Designing a minibinder for a Roadblock/LAMTOR2 domain

An aspartate on an exposed beta strand marks this site on a Roadblock/LAMTOR2 domain-containing protein from Mucoromycotina. No binder described here has been made or assayed, and all structures and binding effects are predictions.

Target sequence: MLKPKVISQVLAQVTTGTVTAAILMNSSGSLLAFSAATDEEATTYAAIAANIWTGYSRAGDTVAEKAITTNNAYNKHDLVGKGQLNTIIVDCENGTLLITPISHMLLCLVGNPESNLGILIAKLQALRRHLSDPLEKVSEYSF

Starting binder, 63 residues: DDTIELTINIGGQRFLITLEPNDEKTFSFKVQEPDDDNEYDVTVELIQNDDGTFTLFIKIRKR

Predicted complex (target, then binder):
């Protein structure tokens, strides 16, 4: 039911205004679906996002767990979370990159320098809501 | 040790960010900036979301 073309159409719904790209990829950075100005741009962002996420995931559970207990000045005695990383945000002069896992894949959203972080997060969450169940079904089927 | 190294390659410029947990319920980060003549301001925050998961927020600005 959910085909790559349909996924790309859903991604295209968020690439309006200051959002310049939305990209779905596997953990090695291979494109699965995207909405971006060019194929080359999508490939470049996918490689960047996968490298960043894989670097954290390789060792990140231990650091996130310790950061939960130590890095909250507000509620450091009550900070007991799952310790799982949900999102990485990289905010640079030339734009903003959001990376989040979905199913066994990665979802990346790119905003230009004028983008609003709250809007980017809201668009990312909307994509997760619409794509999460369909992508789980695809992941379960062996092809 | 439980250090994490993140490699961020943007615009051909490579940043290496190392996260180290502290003994005193904090963590610190270190940034190895690209080998160029520029200086950078880098901040790293770990933010707890409402559902108990975390967001890692990294901000990079050229001085």
């Amino acid at each position: 039911m959910l085909k790559p073309k349909v996924i790309s159409q859903v991604l295209a719904q968020v690439t309006t205004g200051t959002v310049t790209a939305a990209i779905l990829m596997n953990s090695s950075g291979s494109l699965l679906a995207f909405s971006a100005a060019t194929d080359e741009e999508a490939t470049t962002y996918a490689a960047i996002a996968a490298n960043i996420w894989t670097g954290y995931s390789r060792a990140g559970d231990t650091v996130a767990e310790k950061a939960i207990t130590t890095n909250n000045a507000y509620n450091k005695h009550d900070l007991v979370g799952k310790g799982q990383l949900n999102t990485i945000i990289v905010d640079c002069e030339n734009g903003t990159l959001l990376i989040t896992p979905i199913s066994h894949m990665l979802l990346c959203l790119v905003g230009n320098p004028e983008s609003n972080l709250g809007i980017l997060i809201a668009k990312l969450q909307a994509l997760r809501r619409h794509l999460s169940d369909p992508l789980e079904k695809v992941s379960e089927y062996s092809f | 040790d439980d250090t994490i190294e993140l490699t961020i390659n943007i615009g051909g410029q490579r940043f290496l960010i190392t996260l180290e947990p502290n003994d005193e319920k904090t963590f610190s980060f270190k940034v190895q900036e690209p080998d160029d003549d520029n200086e950078y301001d880098v901040t790293v925050e770990l933010i707890q979301n409402d559902d108990g998961t975390f967001t890692l927020f990294i901000k990079i600005r050229k001085r």

That aspartate, target D91, forms a salt bridge with binder R61. The binder's fifth strand, around residues 54 to 60, pairs with the target backbone from Q84 to D91, while its first strand leans on target I52, Y56 and their neighbours. Each design is built from and compared with the reference, the best design so far. Substitutions are always in the binder, and the partners named for them are in the target.

Q: What do D2L, F54S and I60L do together? D2 forms a salt bridge with target K66, F54 packs against I68 and G83, and I60 rests on C92.

A: Computed binding goes down. The binder shifts: L2 meets target T44, S54 touches L85, L60 stays on C92, and the first strand loses several contacts. Backbone pairing survives, so the lost ring or salt bridge may be responsible.

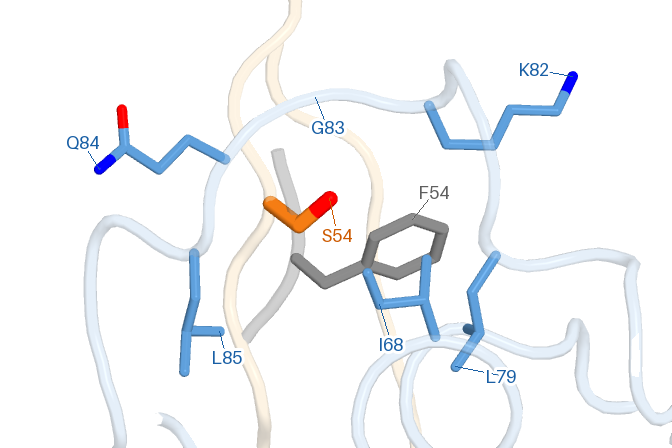
F54S near target I68, G83 and L85, with the old side chain gray, the new one orange and target residues blue. Dashes in these pictures mark polar contacts in a single prediction; the discussion ignores those that don't recur across predictions.

Q: How does a design with E24D, K25M, K59I and K62L fare? E24 has no steady partner, K59 grazes target D91, and the backbones of K25 and K62 hydrogen-bond to T70 and E93.

A: There is no real change in computed binding. M25 trades its hydrogen bond for packing on target T70 and N71, while D24, I59 and L62 behave like their predecessors. A backbone bond needs no particular side chain, which may explain the tolerance at 62.

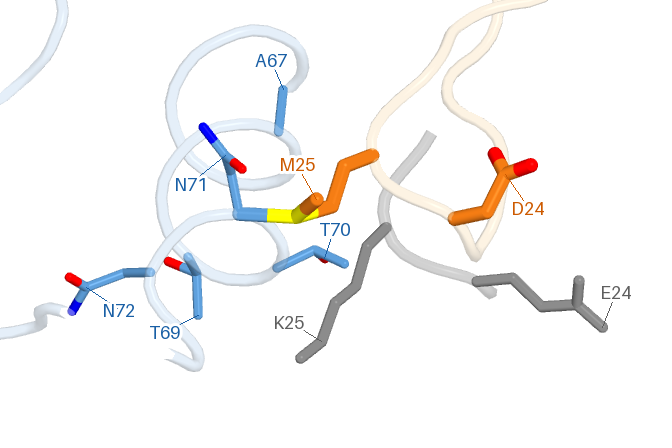
K25M and E24D beside target T70 and N71.

Q: What about K25R, F27Y, Q48E and K62R? K25 and K62 bond to target T70 and E93, F27 lies on A67, and Q48 brushes N72.

A: Computed binding holds level. R25 only skims target A67, Y27 packs on V63, E48 has no stable contact, and R62 keeps the backbone bond. The bond from 25 to T70 appears dispensable.

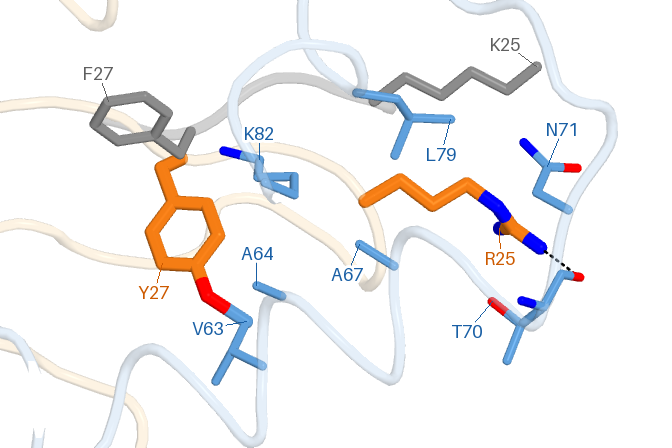
F27Y and K25R near target V63, A67 and T70.

Q: What follows from N9F, T26K, L56S and I58K? N9 grazes target I48, and the T26 backbone bonds to T70. L56 packs on Y56 and I88, and both it and I58 pair with the target strand.

A: Computed binding goes down sharply, and no reliable pose emerges. A small polar residue and a charged one replace two hydrophobic residues on the same face of the pairing strand, plausibly disrupting both fold and interface. The other two substitutions could also contribute.

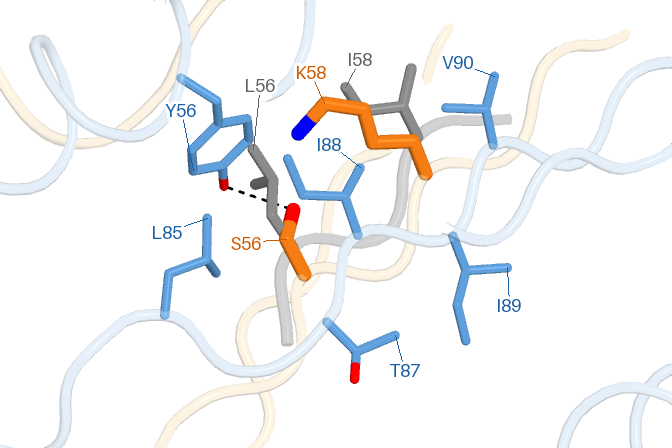
L56S and I58K by target Y56, I88 and V90.

Q: How do D2Y, E5S, T7V and Q48M compare? D2 has its salt bridge to target K66, and the others lightly touch G55, I52 and N72, respectively.

A: Down goes computed binding, and the pose moves. Y2 just reaches target A59, S5 and V7 have no lasting partners, and M48 packs on L79. Losing the salt bridge may matter in this arrangement, though no design tests that alone.

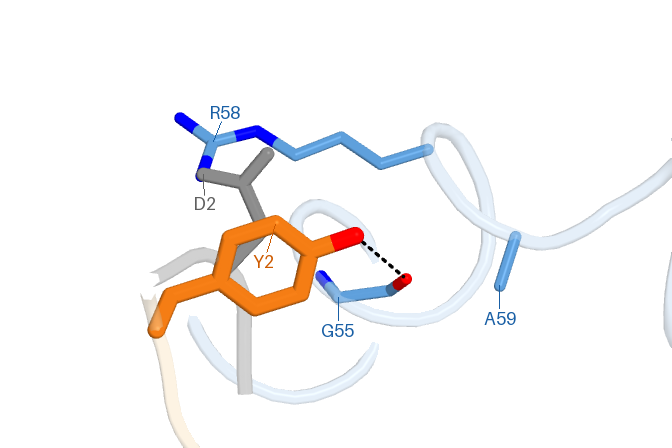
D2Y near target R58 and A59, with the old binder overlaid on the new pose.

Q: What happens with I8D, I10A, G52L and I60L? I8 and I10 both pack on target V90, I8 also on I52. G52 skims K82 and G83, and I60 sits on C92.

A: The result is a large drop in computed binding. In a shifted pose, D8 and A10 lose their contacts, L52 meets target K82, and L60 holds C92. Putting a charge by a hydrophobic patch while shrinking a nearby side chain is a likely cause.

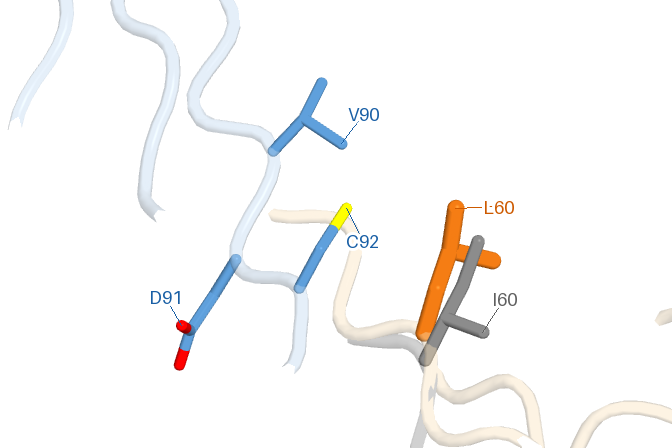
I60L beside target V90, D91 and C92.

Q: Where do T55Q, F57I, K59L and K62R lead? T55 packs on target T87 and I89, and F57 on I89, D91 and L117. K59 grazes D91, and K62 bonds to E93.

A: Computed binding stays about the same. Q55 makes only glancing contacts and I57 keeps just target I89, but L59 packs on D91 and R62 adds a salt bridge to E93. Gains and losses may cancel.

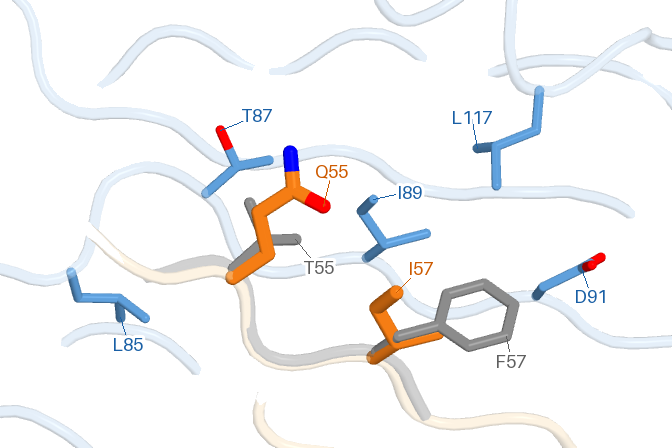
T55Q and F57I over target T87, I89 and L117.

Q: What is the effect of F54L, K59R and K62R? F54 contacts target I68 and G83, K59 scarcely reaches D91, and K62 has its backbone bond to E93.

A: Computed binding goes up, and this design becomes the reference, carrying all three forward. L54 packs on target G83 and L85, R59 forms a salt bridge with D91, and R62 keeps the bond. Earlier designs with K62R were level, so the leucine's fit or the extra charge pair seems the likelier source.

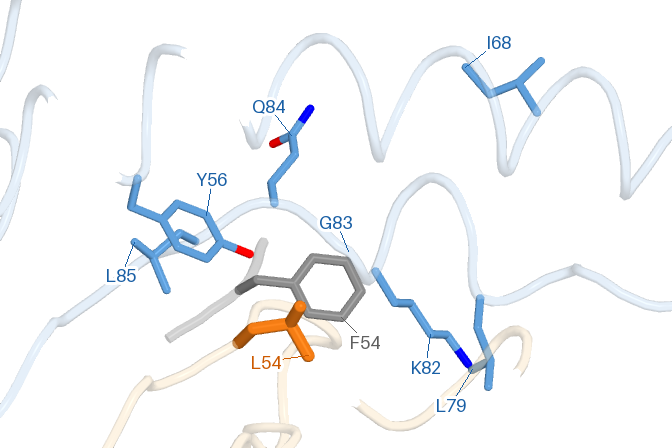
F54L among target I68, G83 and L85.

Q: How do E24S, F27L, Q48N and R61N perform? E24 and Q48 brush target T70 and K82, and F27 now lies on V63. R61 packs on E93 and holds D91 by both a salt bridge and a hydrogen bond.

A: They take computed binding down. The binder docks differently, and none of the new residues has a steady partner. Asparagine lacks arginine's reach and charge, making position 61 the main suspect.

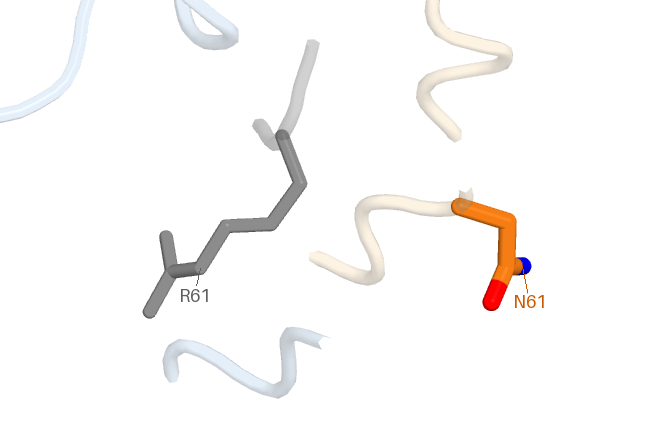
R61N, with the old binder overlaid on the new pose and no target residue close enough to draw.

Q: What comes of I8L, L16D, E24R and R62K? I8 packs on target I52 and V90, L16 has no regular contact, E24 grazes T70, and R62 bonds to E93.

A: Computed binding is essentially unchanged, although the pose is different. K62 retains the backbone bond, and the other three make no stable contact. The packing of I8 thus seems replaceable when the binder can settle another way.

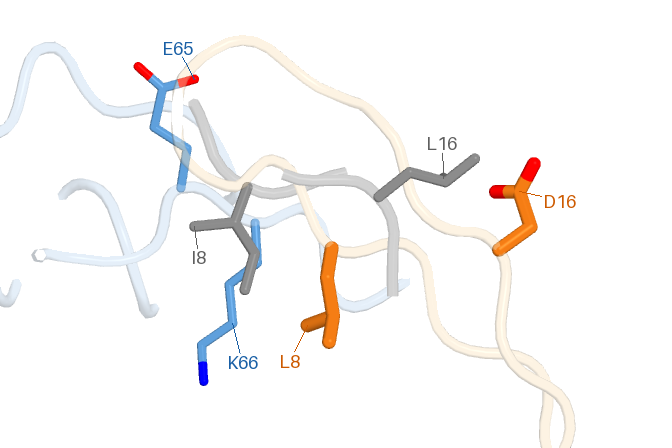
I8L and L16D with target E65 and K66, the old binder overlaid on the new pose.

Q: What do E24L, L54I and R61I bring? E24 skims target T70, L54 packs on G83 and L85, and R61 grips D91.

A: Computed binding falls. The pose shifts, L24 finds target K66 and I54 keeps the leucine's contacts, but I61 has no steady partner. Binder D2 also loses its salt bridge. This second decline without R61 suggests that its charge pairing matters.

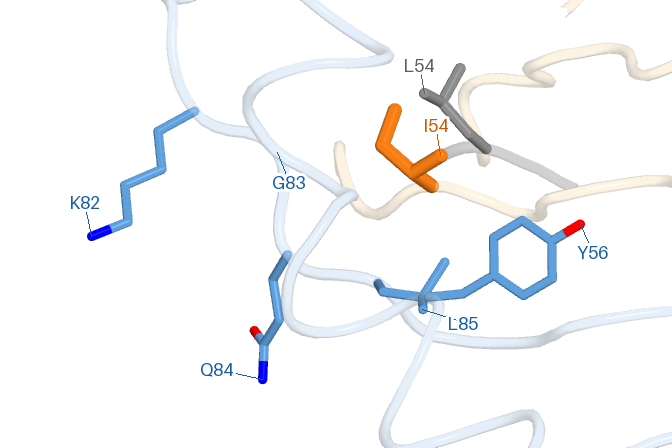
L54I next to target G83, Q84 and L85.

Q: And I4P, E24F, Q48R and L54E? I4 packs on target Y56, A59 and V63, E24 and Q48 brush T70 and K82, and L54 lies against G83 and L85.

A: This design goes down in computed binding. With the pose shifted, P4, F24 and R48 lack stable contacts, and E54 loses target L85 and the backbone bond to T87. Proline suits strands poorly and glutamate suits nonpolar spots poorly, so either could be costly.

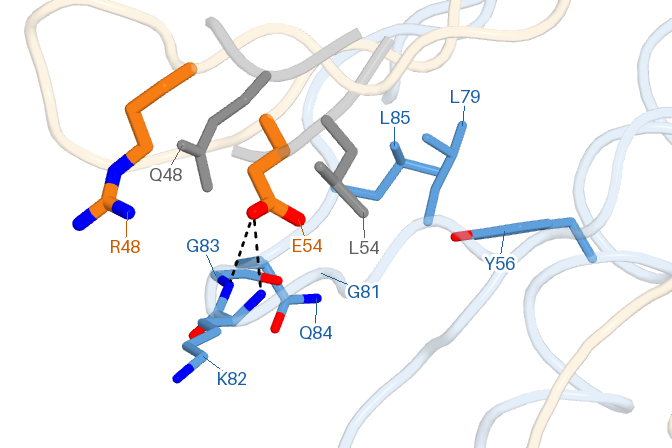
L54E and Q48R near target K82, G83 and L85.

Q: How about L6V, T7V and I60L? L6 packs on target G55 and Y56, T7 grazes N51 and I52, and I60 rests on C92.

A: No clear difference appears in computed binding. The binder shifts, V6 brushes target N71, V7 pairs with its backbone, and L60 stays on C92. The new pairing may offset contacts lost by binder D2 and I4, which also suggests that D2's salt bridge is not essential.

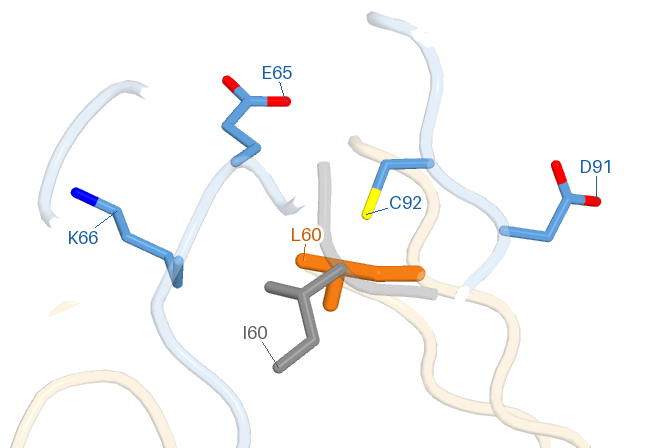
I60L by target D91 and C92, with the old binder overlaid on the new pose.

Q: What results from D2Y, T3M, I4Y and F27T? D2 bridges to target K66, T3 skims A59, I4 packs on Y56, A59 and V63, and F27 also meets V63.

A: Computed binding goes down. In the shifted pose Y4 lies on target R58, while Y2, M3 and T27 have no consistent partner. Giving up several helix contacts at once probably outweighs the packing that binder F57 and I58 gain.

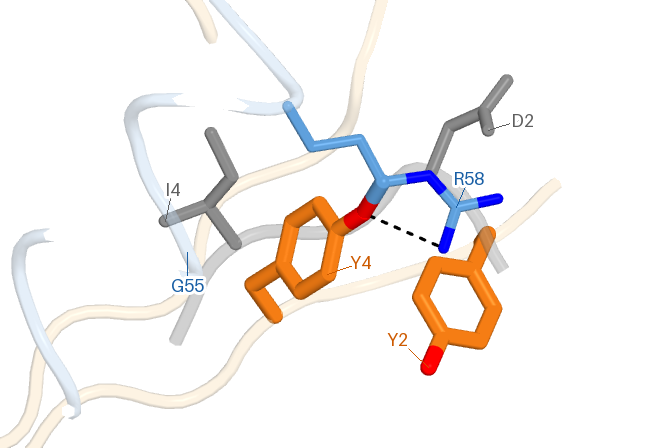
I4Y and D2Y near target G55 and R58, with the old binder overlaid on the new pose.

Q: What do I4L, G11M, L16E and F57Y change? I4 sits on target Y56, A59 and V63, G11 and L16 have no steady partners, and F57 packs on I89 and D91.

A: Computed binding goes up, and all four pass into a new reference with a different pose. Y57 packs on target I89, D91 and L117 and hydrogen-bonds to D91, while L4, M11 and E16 make no stable contact. The tyrosine hydroxyl is a plausible contributor, but its effect cannot be separated from the repositioning.

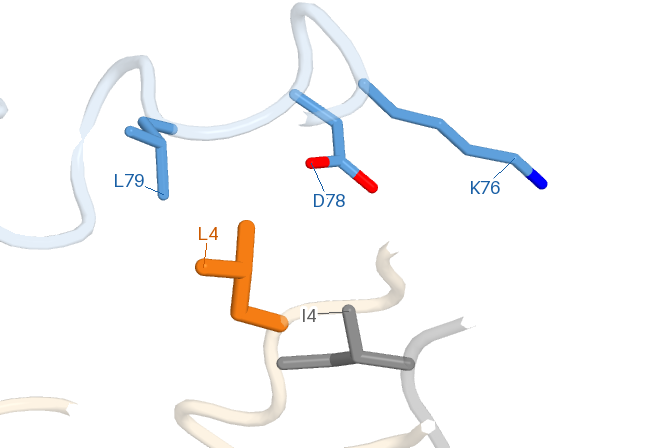
I4L near target K76, D78 and L79, with the old binder overlaid on the new pose.

Q: What happens with E5N, I8L and I60L? E5 now forms a salt bridge with target K76, I8 has no regular partner, and I60 pairs with D91 and packs on C92.

A: Up goes computed binding, and the reference takes on all three. N5 only brushes target K76 and H77, L8 grazes A73 and Y74, and L60 keeps the same contacts. These contacts do not explain the gain.

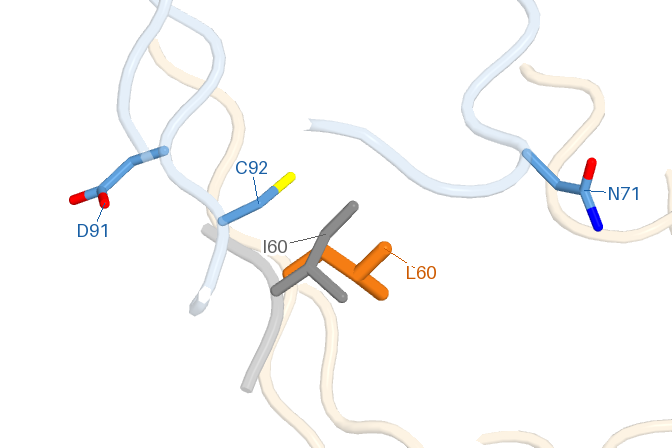
I60L beside target D91 and C92.

That design is the best overall, with a confident predicted interface and computed binding far above the start.

Final binder: DDTLNLTLNIMGQRFEITLEPNDEKTFSFKVQEPDDDNEYDVTVELIQNDDGTLTLYIRLRRR

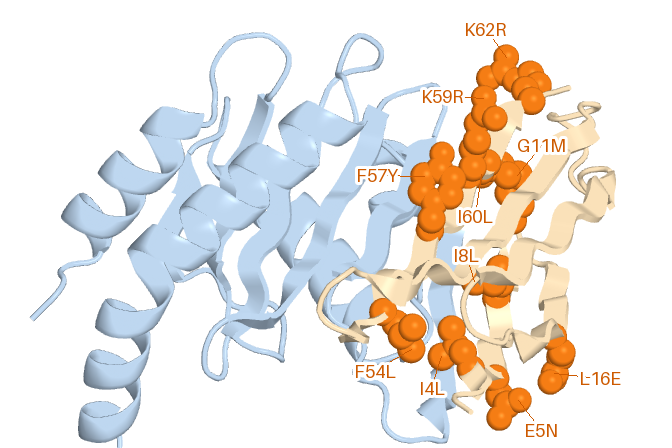
The final complex, with the target pale blue, the binder pale orange and side chains that differ from the start as orange spheres.

The predictions favor a binder whose residues 54 to 60 pair with the target backbone from Q84 to D91. Along that strand they favor leucine at 54 against target L79, G83 and L85, hydrophobic residues at 56 and 58, and leucine or isoleucine at 60 against C92. Tyrosine at 57 can both cover target I89 and L117 and hydrogen-bond to D91. Arginine at 61 is the best-supported charged partner for D91, with arginines at 59 and 62 as more replaceable partners for D91 and E93.

The binder's first strand is more adaptable. In the final model it pairs with target A73 and N75, while binder L4 packs on target H77 and L79, and binder L6 on target Y74. Although each was tried only alongside other substitutions, the predictions argue against polar or charged residues at binder positions 8, 54, 56 and 58, proline at 4, and giving up R61.